# Nanobody mutations at the surface of a Desulfolutivibrio response regulator

The nanobody covers a mixed surface on its target, a response regulator from *Desulfolutivibrio*. Loops rich in acidic and hydrophobic residues lie beside helices that present aromatic and charged side chains. All structures and binding effects described here are computed, not measured.

Target sequence: MATICIADDDITSRHTLRAIVSGEGHDVVEASDGAEALRAVNERRVDLLLTDIFMPGVEGLEVIRILRESHPGLPVIAFTTGSTFTAYETLNWARSYGVSGALTKPFSREDILGEVRKVLPRA

Starting nanobody (VHH, 117 residues): EVQLVESGGGLVQPGGSLRLSCVGSGRTIRRNSMGWYRQAPGQEPEFLARIFRSGSTHYADSVKGRFTISRDLAKSTVYLQMDYLKPEDTAVYYCNAMLPREKRVAWGQGTQVTVSS

Modelled complex:
């Protein structure tokens, strides 16, 4: 139904997310870094971005800042691996940019799908 | 080995100004986005400002217009200029570096800022 871009340089995490959202009938575009994510959004119709904050190249937080200005209607769900201080800091920054959802790894299938359903229209 | 050292904290009267410095080891400031956070006793840490590798910046709404993040790459230093300080700005202030390849954040040990008459 929707096209979801998954940006994460960790191939295991990216494949897990792909399996989860594909199981709900969504198309997936994968990106392994921030530059690939920006290209995907600019070159294709993307309905939702799932992005890791910790990516090489263009950082996930900078991806969010750029897309908030160029694609203000695009929902973004941000996620990260974190310690107590790191996780709190990163999620607060992402939330201050008005992302549609934020999660700390590890997360369950239900956590991801819950956030996705909040931002995507139901068929 | 990433090392970050904050300085420039102290006691200041309400309405005053203070500039914090964060000196980073090696190429830390050049290669990574840098941020400022604060934590008051009994509170969760609060994001204040971030400067990206590109030089672009982002501020929390609570400090926009009063605080300015900047950097001097030649001195390996990131600054936080704080103006119009209020008693609620009292906290320990920390800088950090996001280290994407290591999937972690490196923190300094903090510098105390106290705003009191």
């Amino acid at each position: 139904m929707a096209t979801i871009c998954i940006a994460d340089d960790d191939i295991t995490s990216r494949h897990t997310l792909r399996a989860i959202v594909s199981g709900e009938g969504h198309d997936v575009v994968e990106a392994s870094d921030g530059a690939e994510a920006l290209r995907a959004v600019n070159e294709r119709r993307v309905d939702l971005l799932l992005t890791d904050i910790f990516m090489p190249g263009v950082e996930g937080l900078e991806v969010i800042r750029i897309l908030r200005e160029s694609h203000p209607g695009l929902p973004v769900i941000a996620f990260t691996t974190g310690s107590t201080f790191t996780a709190y800091e990163t999620l607060n920054w992402a939330r201050s940019y008005g992302v549609s959802g934020a999660l700390t790894k590890p997360f369950s299938r239900e956590d991801i799908l819950g956030e996705v359903r909040k931002v995507l229209p139901r068929a | 080995e990433v090392q970050l050292v904050e300085s420039g904290g102290g006691l200041v009267q309400p309405g005053g100004s203070l500039r914090l410095s964060c000196v980073g080891s090696g190429r830390t400031i050049r290669r990574n986005s840098m941020g400022w956070y604060r934590q008051a006793p009994g509170q969760e840490p609060e994001f204040l400002a971030r400067i990206f590798r590109s030089g672009s910046t982002h501020y929390a709404d609570s400090v926009k217009g009063r605080f300015t993040i900047s950097r001097d790459l030649a001195k390996s230093t990131v600054y936080l200029q704080m103006d119009y300080l209020k008693p609620e700005d009292t906290a320990v202030y920390y800088c950090n570096a996001m280290l994407p390849r290591e999937k972690r954040v490196a923190w300094g040990q903090g510098t105390q800022v106290t705003v009191s008459s």

Numbering is sequential along each chain and follows no antibody scheme. Initially, the binder's CDR1 and CDR2 meet target Glu59, with CDR2 extending to target Glu62 and Arg65. CDR3 covers target Phe54 and Met55 and reaches target Asp9 and Asp52, while the framework rests against target Phe85, Tyr88, Glu89 and Trp93. Each variant is built on and compared with the reference, the best design up to that point.

## F52V/S54G/M98I

The F52V/S54G/M98I variant's predicted affinity sinks far below that of the reference, here the starting design. In the reference, CDR2 Phe52 packs against target Leu61, Glu62 and Arg65, CDR2 Ser54 hydrogen-bonds to target Glu62, and CDR3 Met98 lies against target Ile53, Phe54 and Leu61. The replacements have less reach or lack the hydroxyl, but no reliable complex emerges to show which loss matters.

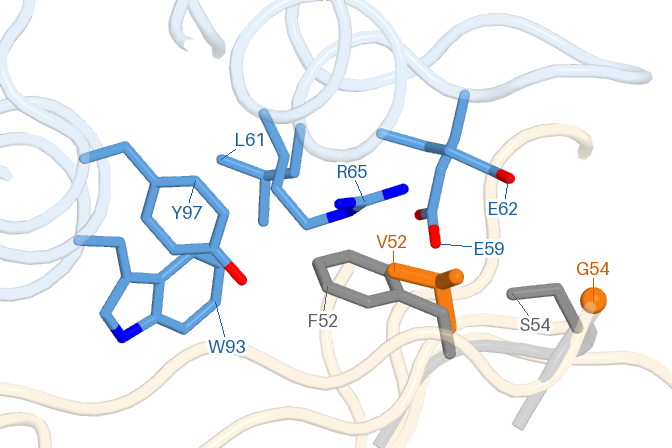
F52V and S54G near target Leu61, Glu62 and Arg65, with old side chains in gray, new ones in orange and target residues in blue. These views use one predicted model apiece and draw its polar contacts as dashes; the description keeps to bonds found in a majority of the models.

## N32H/F52Y/H58L

Due to N32H/F52Y/H58L, the modelled interaction is severely undermined. CDR1 Asn32 only grazes target Glu59, whereas CDR2 His58 hydrogen-bonds to target Ser96 and packs against target Tyr97. Leucine cannot form that bond, and tyrosine adds a hydroxyl to the packed ring at binder position 52. The variant cannot be placed with confidence, so these remain possible explanations.

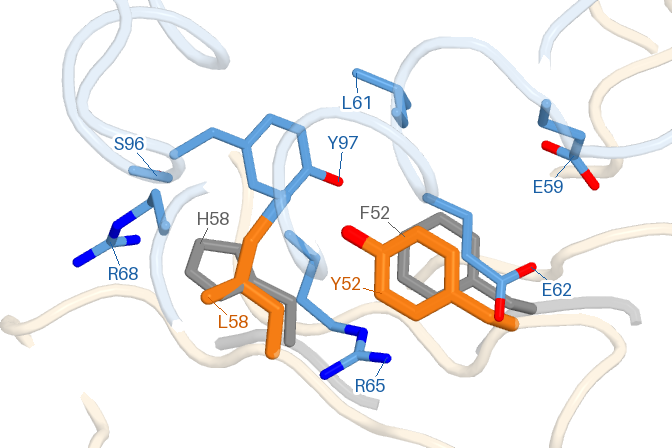
F52Y and H58L with target Leu61, Glu62, Arg65, Ser96 and Tyr97.

## R31T/L99I/P100T

The R31T/L99I/P100T variant's computed binding outperforms the reference. The mutated sites keep their roles: CDR1 position 31 has no lasting contact, CDR3 position 99 brushes target Phe54, and Thr100 packs against target Met55 as proline did.

Elsewhere, binder Phe52 and the Arg53 backbone engage target Glu59, and binder His58 gains packing on target Arg65. Binder Pro45 and Trp107 leave target Phe85, and binder Val105 leaves target Phe54. The binder may settle differently in favor of CDR2, although no single mutation can be credited. This variant becomes the reference.

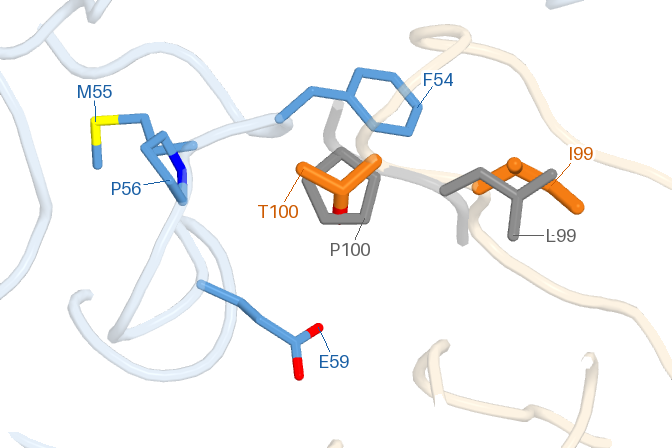
P100T and L99I beside target Phe54, Met55, Pro56 and Glu59.

## R53K/S56G/M98V

The binder with R53K/S56G/M98V is predicted to underperform the reference by a wide margin. CDR2 Arg53 hydrogen-bonds to the backbone of target Met55 and Gly57 and contacts target Glu59, but lysine keeps only the Gly57 bond. Glycine at CDR2 position 56 forfeits the serine's bonds to target Glu62 and Arg65. Binder Val98, shorter than methionine, retains target Phe54 but misses target Ile53 and Leu61. Polar and hydrophobic contacts thus erode together.

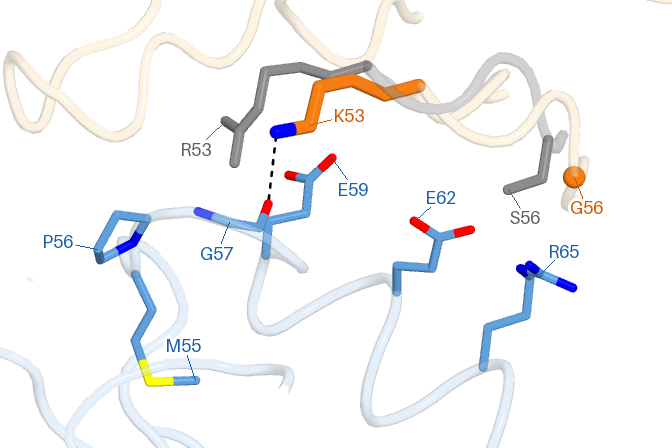
R53K and S56G with target Met55, Gly57, Glu59, Glu62 and Arg65.

## S54A

S54A, compared with the reference, is predicted to reduce affinity for the target. Removing the hydroxyl abolishes the hydrogen bond to target Glu62 and leaves binder Ala54 without a stable contact. Binder His58 gains a bond to target Ser96, which apparently does not compensate. This single mutation suggests that a small donor facing the carboxylate is valuable.

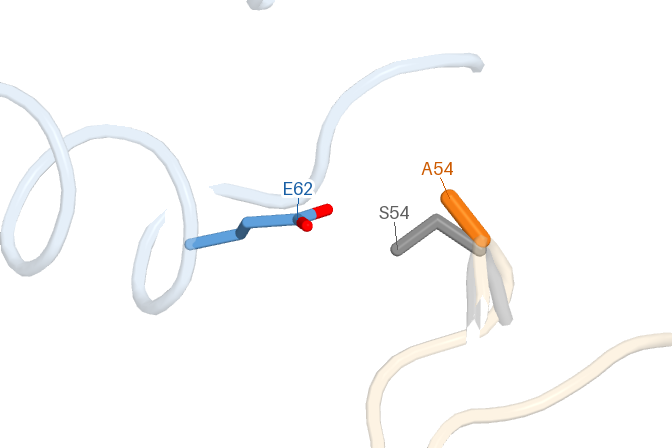
S54A opposite target Glu62.

## F52Y/S56A/T57D

The F52Y/S56A/T57D variant's affinity probably drops below that of the reference. Binder Tyr52 keeps the packing on target Glu59, Leu61 and Glu62 but trades target Tyr97 for Arg65. Binder Ala56 loses the hydrogen bonds to target Glu62 and Arg65. CDR2 Asp57, like the threonine before it, only skims that arginine and forms no salt bridge. The missing serine hydroxyl is a plausible cause, though it is not isolated.

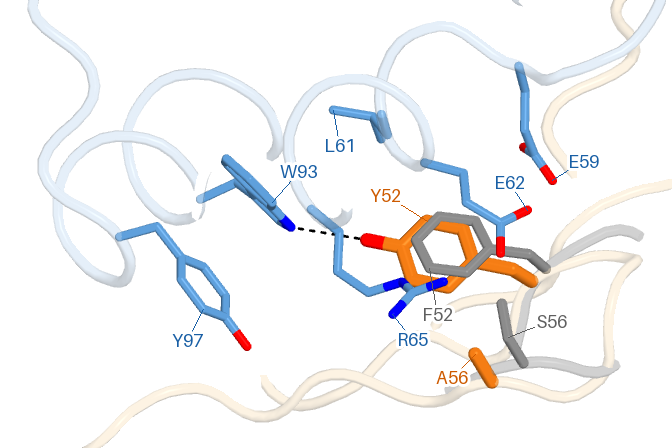
F52Y and S56A among target Glu59, Leu61, Glu62, Arg65 and Tyr97.

## R53K

Due to R53K alone, the computed interaction is weakened. Binder Lys53 preserves the backbone hydrogen bond and packing with target Glu59, but loses the bonds to the backbone of target Met55 and Gly57. Binder Phe52 also slips off target Glu59. Since the charge is unchanged, the loss probably reflects arginine's broad guanidinium group, which can donate to separate carbonyls at once.

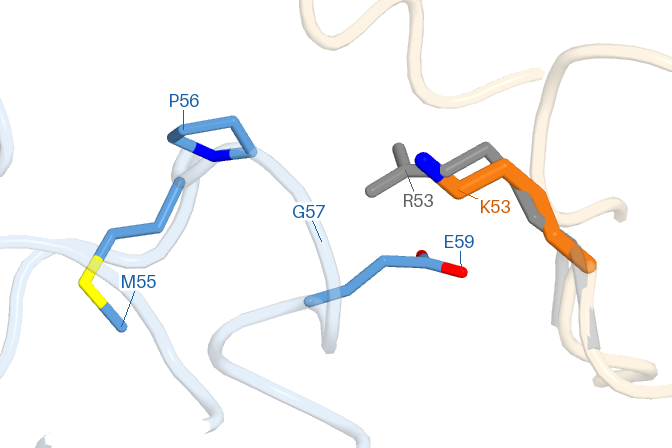
R53K beside target Met55, Pro56, Gly57 and Glu59.

## F52P/R53T/H58N

The F52P/R53T/H58N variant's predicted binding falls far short of the reference. Proline removes the binder ring lying against target Glu59, Leu61, Glu62 and Tyr97, and it constrains the CDR2 backbone. Threonine lacks arginine's reach toward the target loop, and asparagine offers less surface than histidine to target Arg65 and Tyr97. No dependable binding geometry is obtained, and the effects cannot be separated.

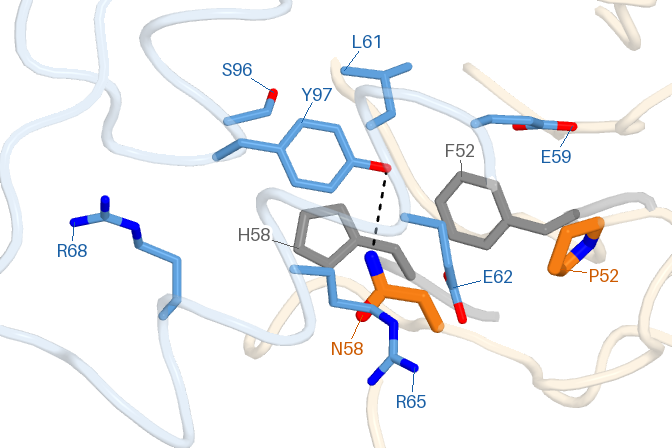
F52P and H58N with target Glu59, Leu61, Glu62, Arg65, Ser96 and Tyr97.

## S54H

The binder with S54H is expected to underperform the reference. Histidine can donate a hydrogen bond, yet here it makes only glancing contact with target Gly57 and Glu62, and the serine's bond to Glu62 disappears. Polarity alone seems insufficient: the donor must also have the right size and orientation.

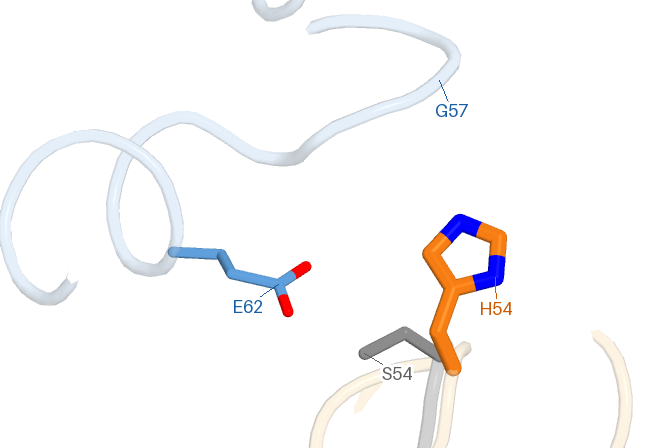
S54H near target Gly57 and Glu62.

## F52L/S54D/V105L

F52L/S54D/V105L, compared with the reference, is predicted to reduce affinity sharply. Binder Leu52 keeps target Leu61 and Glu62 and gains Arg65, but gives up Glu59 and Tyr97. In CDR3, Leu105 packs on target Glu89, whereas valine packed on target Phe85.

Binder Asp54 and Arg53 form salt bridges with target Arg65 and Glu59, respectively. However, binder positions 54 and 56 both stop hydrogen-bonding to target Glu62, and the Arg53 backbone releases target Glu59. The new ion pairs apparently cannot make up for the disrupted network.

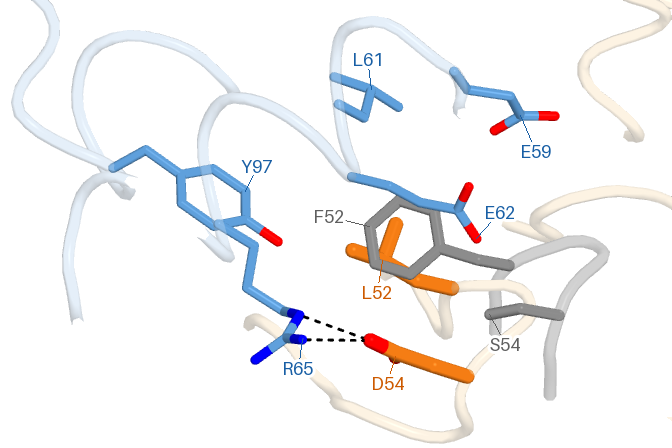
F52L and S54D with target Glu59, Leu61, Glu62, Arg65 and Tyr97.

## K103R

The K103R variant's affinity probably stays level with that of the reference. Like lysine, CDR3 Arg103 forms salt bridges with target Asp9 and Asp52 and packs against target Phe54. It adds a hydrogen bond to the Phe54 backbone but also approaches the positive charge of target Lys105, and these effects may cancel. The reference retains lysine.

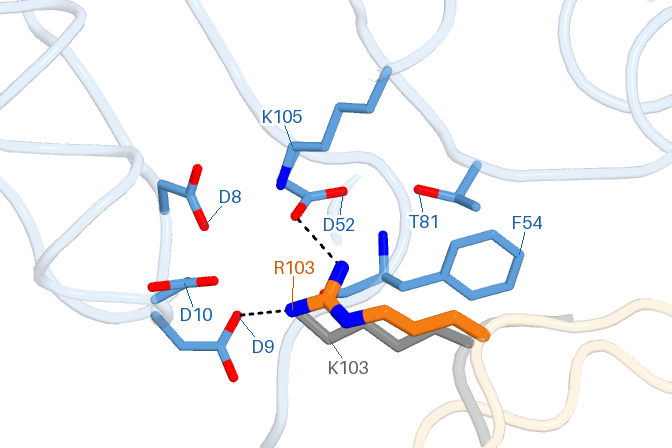
K103R among target Asp9, Asp52, Phe54 and Lys105.

## S54D

Due to S54D alone, the predicted interaction is strongly undermined. A carboxylate now sits close to target Glu62 in place of a hydrogen-bond donor. The disturbance spreads along CDR2: binder Ser56 loses its bond to target Glu62, while binder Phe52 and the Arg53 backbone disengage from target Glu59. Charge repulsion would explain why aspartate fares worse here than alanine or histidine.

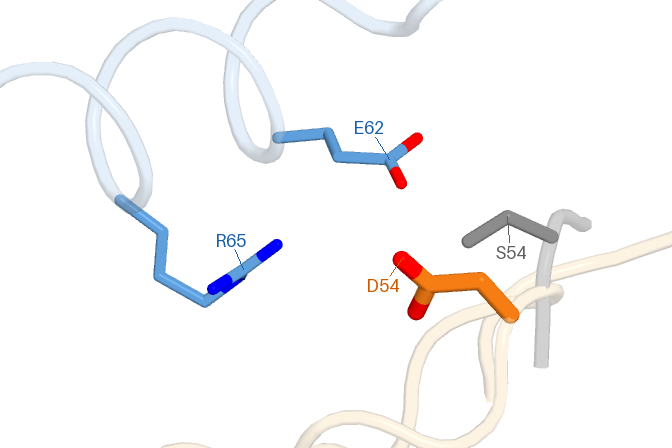
S54D beside target Glu62 and Arg65.

## S33G/F52V/I99V

The S33G/F52V/I99V variant's modelled binding greatly underperforms the reference. Glycine removes the hydrogen bond from CDR1 Ser33 to target Glu59. Binder Val52 still touches target Glu59 and Glu62 but no longer reaches Leu61 or Tyr97, and binder Val99 loses a marginal contact with target Phe54. Although unchanged, binder Ser54 and Ser56 lose bonds to target Glu62 and Arg65, respectively. The aromatic ring may help position these serines, but the accompanying mutations leave this uncertain.

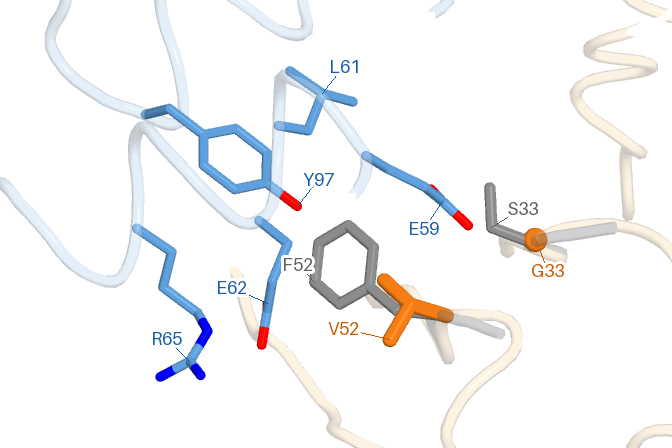
F52V and S33G with target Glu59, Leu61, Glu62, Arg65 and Tyr97.

## R50K/S56W/I99T

The binder with R50K/S56W/I99T is predicted to lag far behind the reference. CDR2 Arg50 has only light contact with target Leu61 and Tyr97, as does CDR3 Ile99 with target Phe54. Binder Ser56, by contrast, bridges target Glu62 and Arg65, where a bulky indole could crowd the interface. That explanation is tentative because the variant yields no trustworthy arrangement on the target.

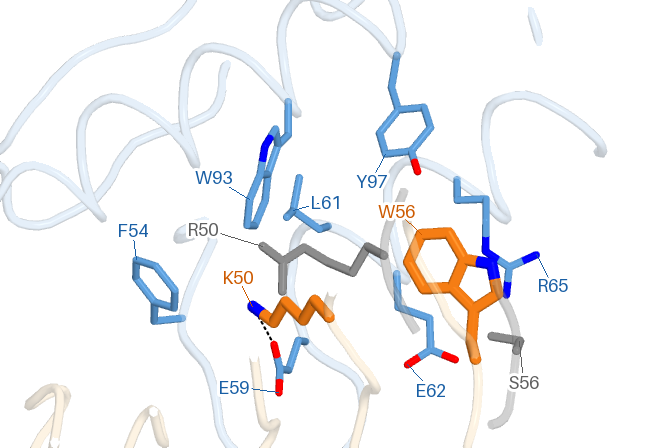
S56W and R50K with target Leu61, Glu62, Arg65, Trp93 and Tyr97.

## R50N

R50N, compared with the reference, is predicted to enhance affinity for the target. Binder Asn50 merely brushes target Tyr97, so its own contacts do not explain the gain. Elsewhere, framework Pro45 and Trp107 gain packing on target Glu89 and Phe85, respectively, and binder His58 adds a hydrogen bond to target Ser96. Removing a long, charged side chain with no salt-bridge partner may let these surfaces fit more closely. This variant becomes the reference.

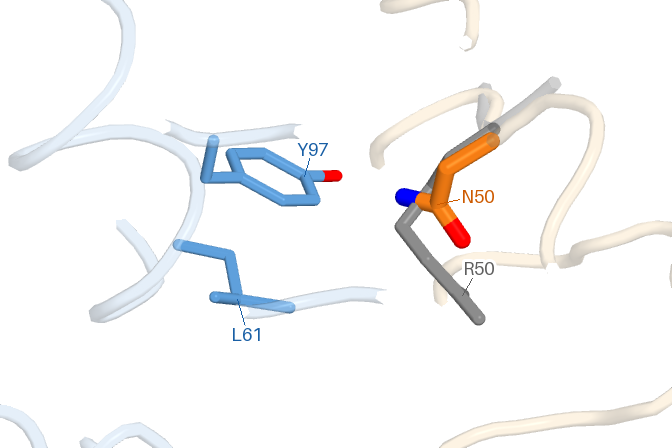
R50N near target Leu61 and Tyr97.

## R53Y

The R53Y variant's affinity probably sinks below that of the reference. Binder Tyr53 retains the backbone hydrogen bond to target Glu59, which requires no particular side chain. It loses arginine's packing on that residue and its bond to the target Gly57 backbone, and binder Phe52 also leaves Glu59. As with lysine, the result suggests that the guanidinium's fit to this loop is hard to replace.

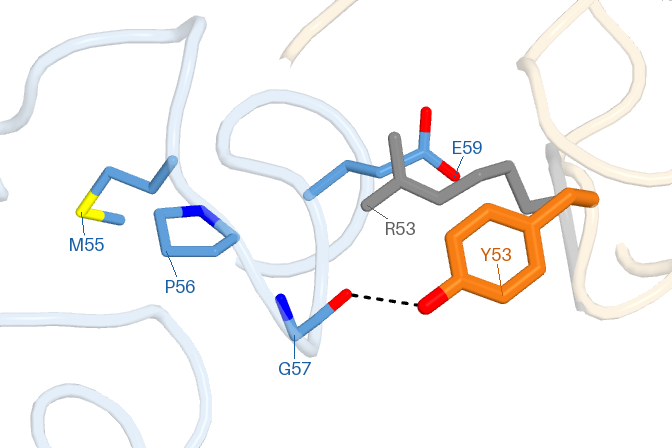
R53Y beside target Met55, Pro56, Gly57 and Glu59.

## F52M/R53I/I99M

Due to F52M/R53I/I99M, the computed interaction is greatly weakened. Methionine replaces the flat ring at binder position 52 with a flexible chain, and binder Ile53 has no side-chain donor for the target Gly57 backbone. Binder position 99 has little contact to lose. The CDR2 changes are therefore the likelier causes, but the complex is too uncertain to assign new contacts.

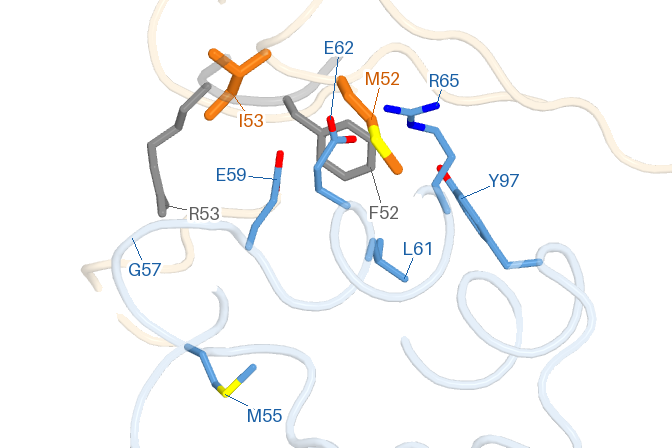
F52M and R53I with target Gly57, Glu59, Leu61, Glu62 and Tyr97.

## Final design

The best design carries R31T/R50N/L99I/P100T. Its predicted binding is far better than that of the starting nanobody, and its interface is modelled with moderate confidence.

Final sequence: EVQLVESGGGLVQPGGSLRLSCVGSGRTIRTNSMGWYRQAPGQEPEFLANIFRSGSTHYADSVKGRFTISRDLAKSTVYLQMDYLKPEDTAVYYCNAMITREKRVAWGQGTQVTVSS

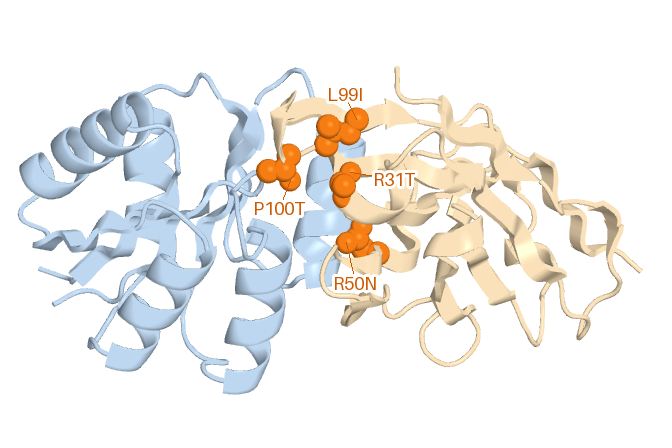
The final complex, with the target in pale blue, the binder in pale orange and side chains that differ from the start as orange spheres.

## What the predictions favor

The predictions favor a precise polar fit between CDR2 and the target surface from Gly57 to Arg65. Single mutations support arginine at binder position 53, bonding to the target loop backbone, and serine at 54, donating to target Glu62. At binder position 50, short, neutral asparagine is preferred to arginine. Combined mutations give less direct support for binder Phe52 against target Leu61 and Tyr97, Ser33 at target Glu59, Ser56 between target Glu62 and Arg65, and His58 beside target Ser96 and Tyr97.

In CDR3, the models accept lysine or arginine at position 103, facing target Asp9 and Asp52, and retain the long Met98 against target Ile53, Phe54, Leu61 and Phe85. Framework Phe47 and Trp107 cover the target's aromatic surface at Trp93 and Phe85, although neither is varied here.

The changes to avoid, on these predictions, are an acidic side chain facing target Glu62, loss of the CDR2 hydroxyls, and replacement of binder Arg53, even by lysine. The computed gains come from altering weakly engaged or peripheral positions while leaving these central side chains in place.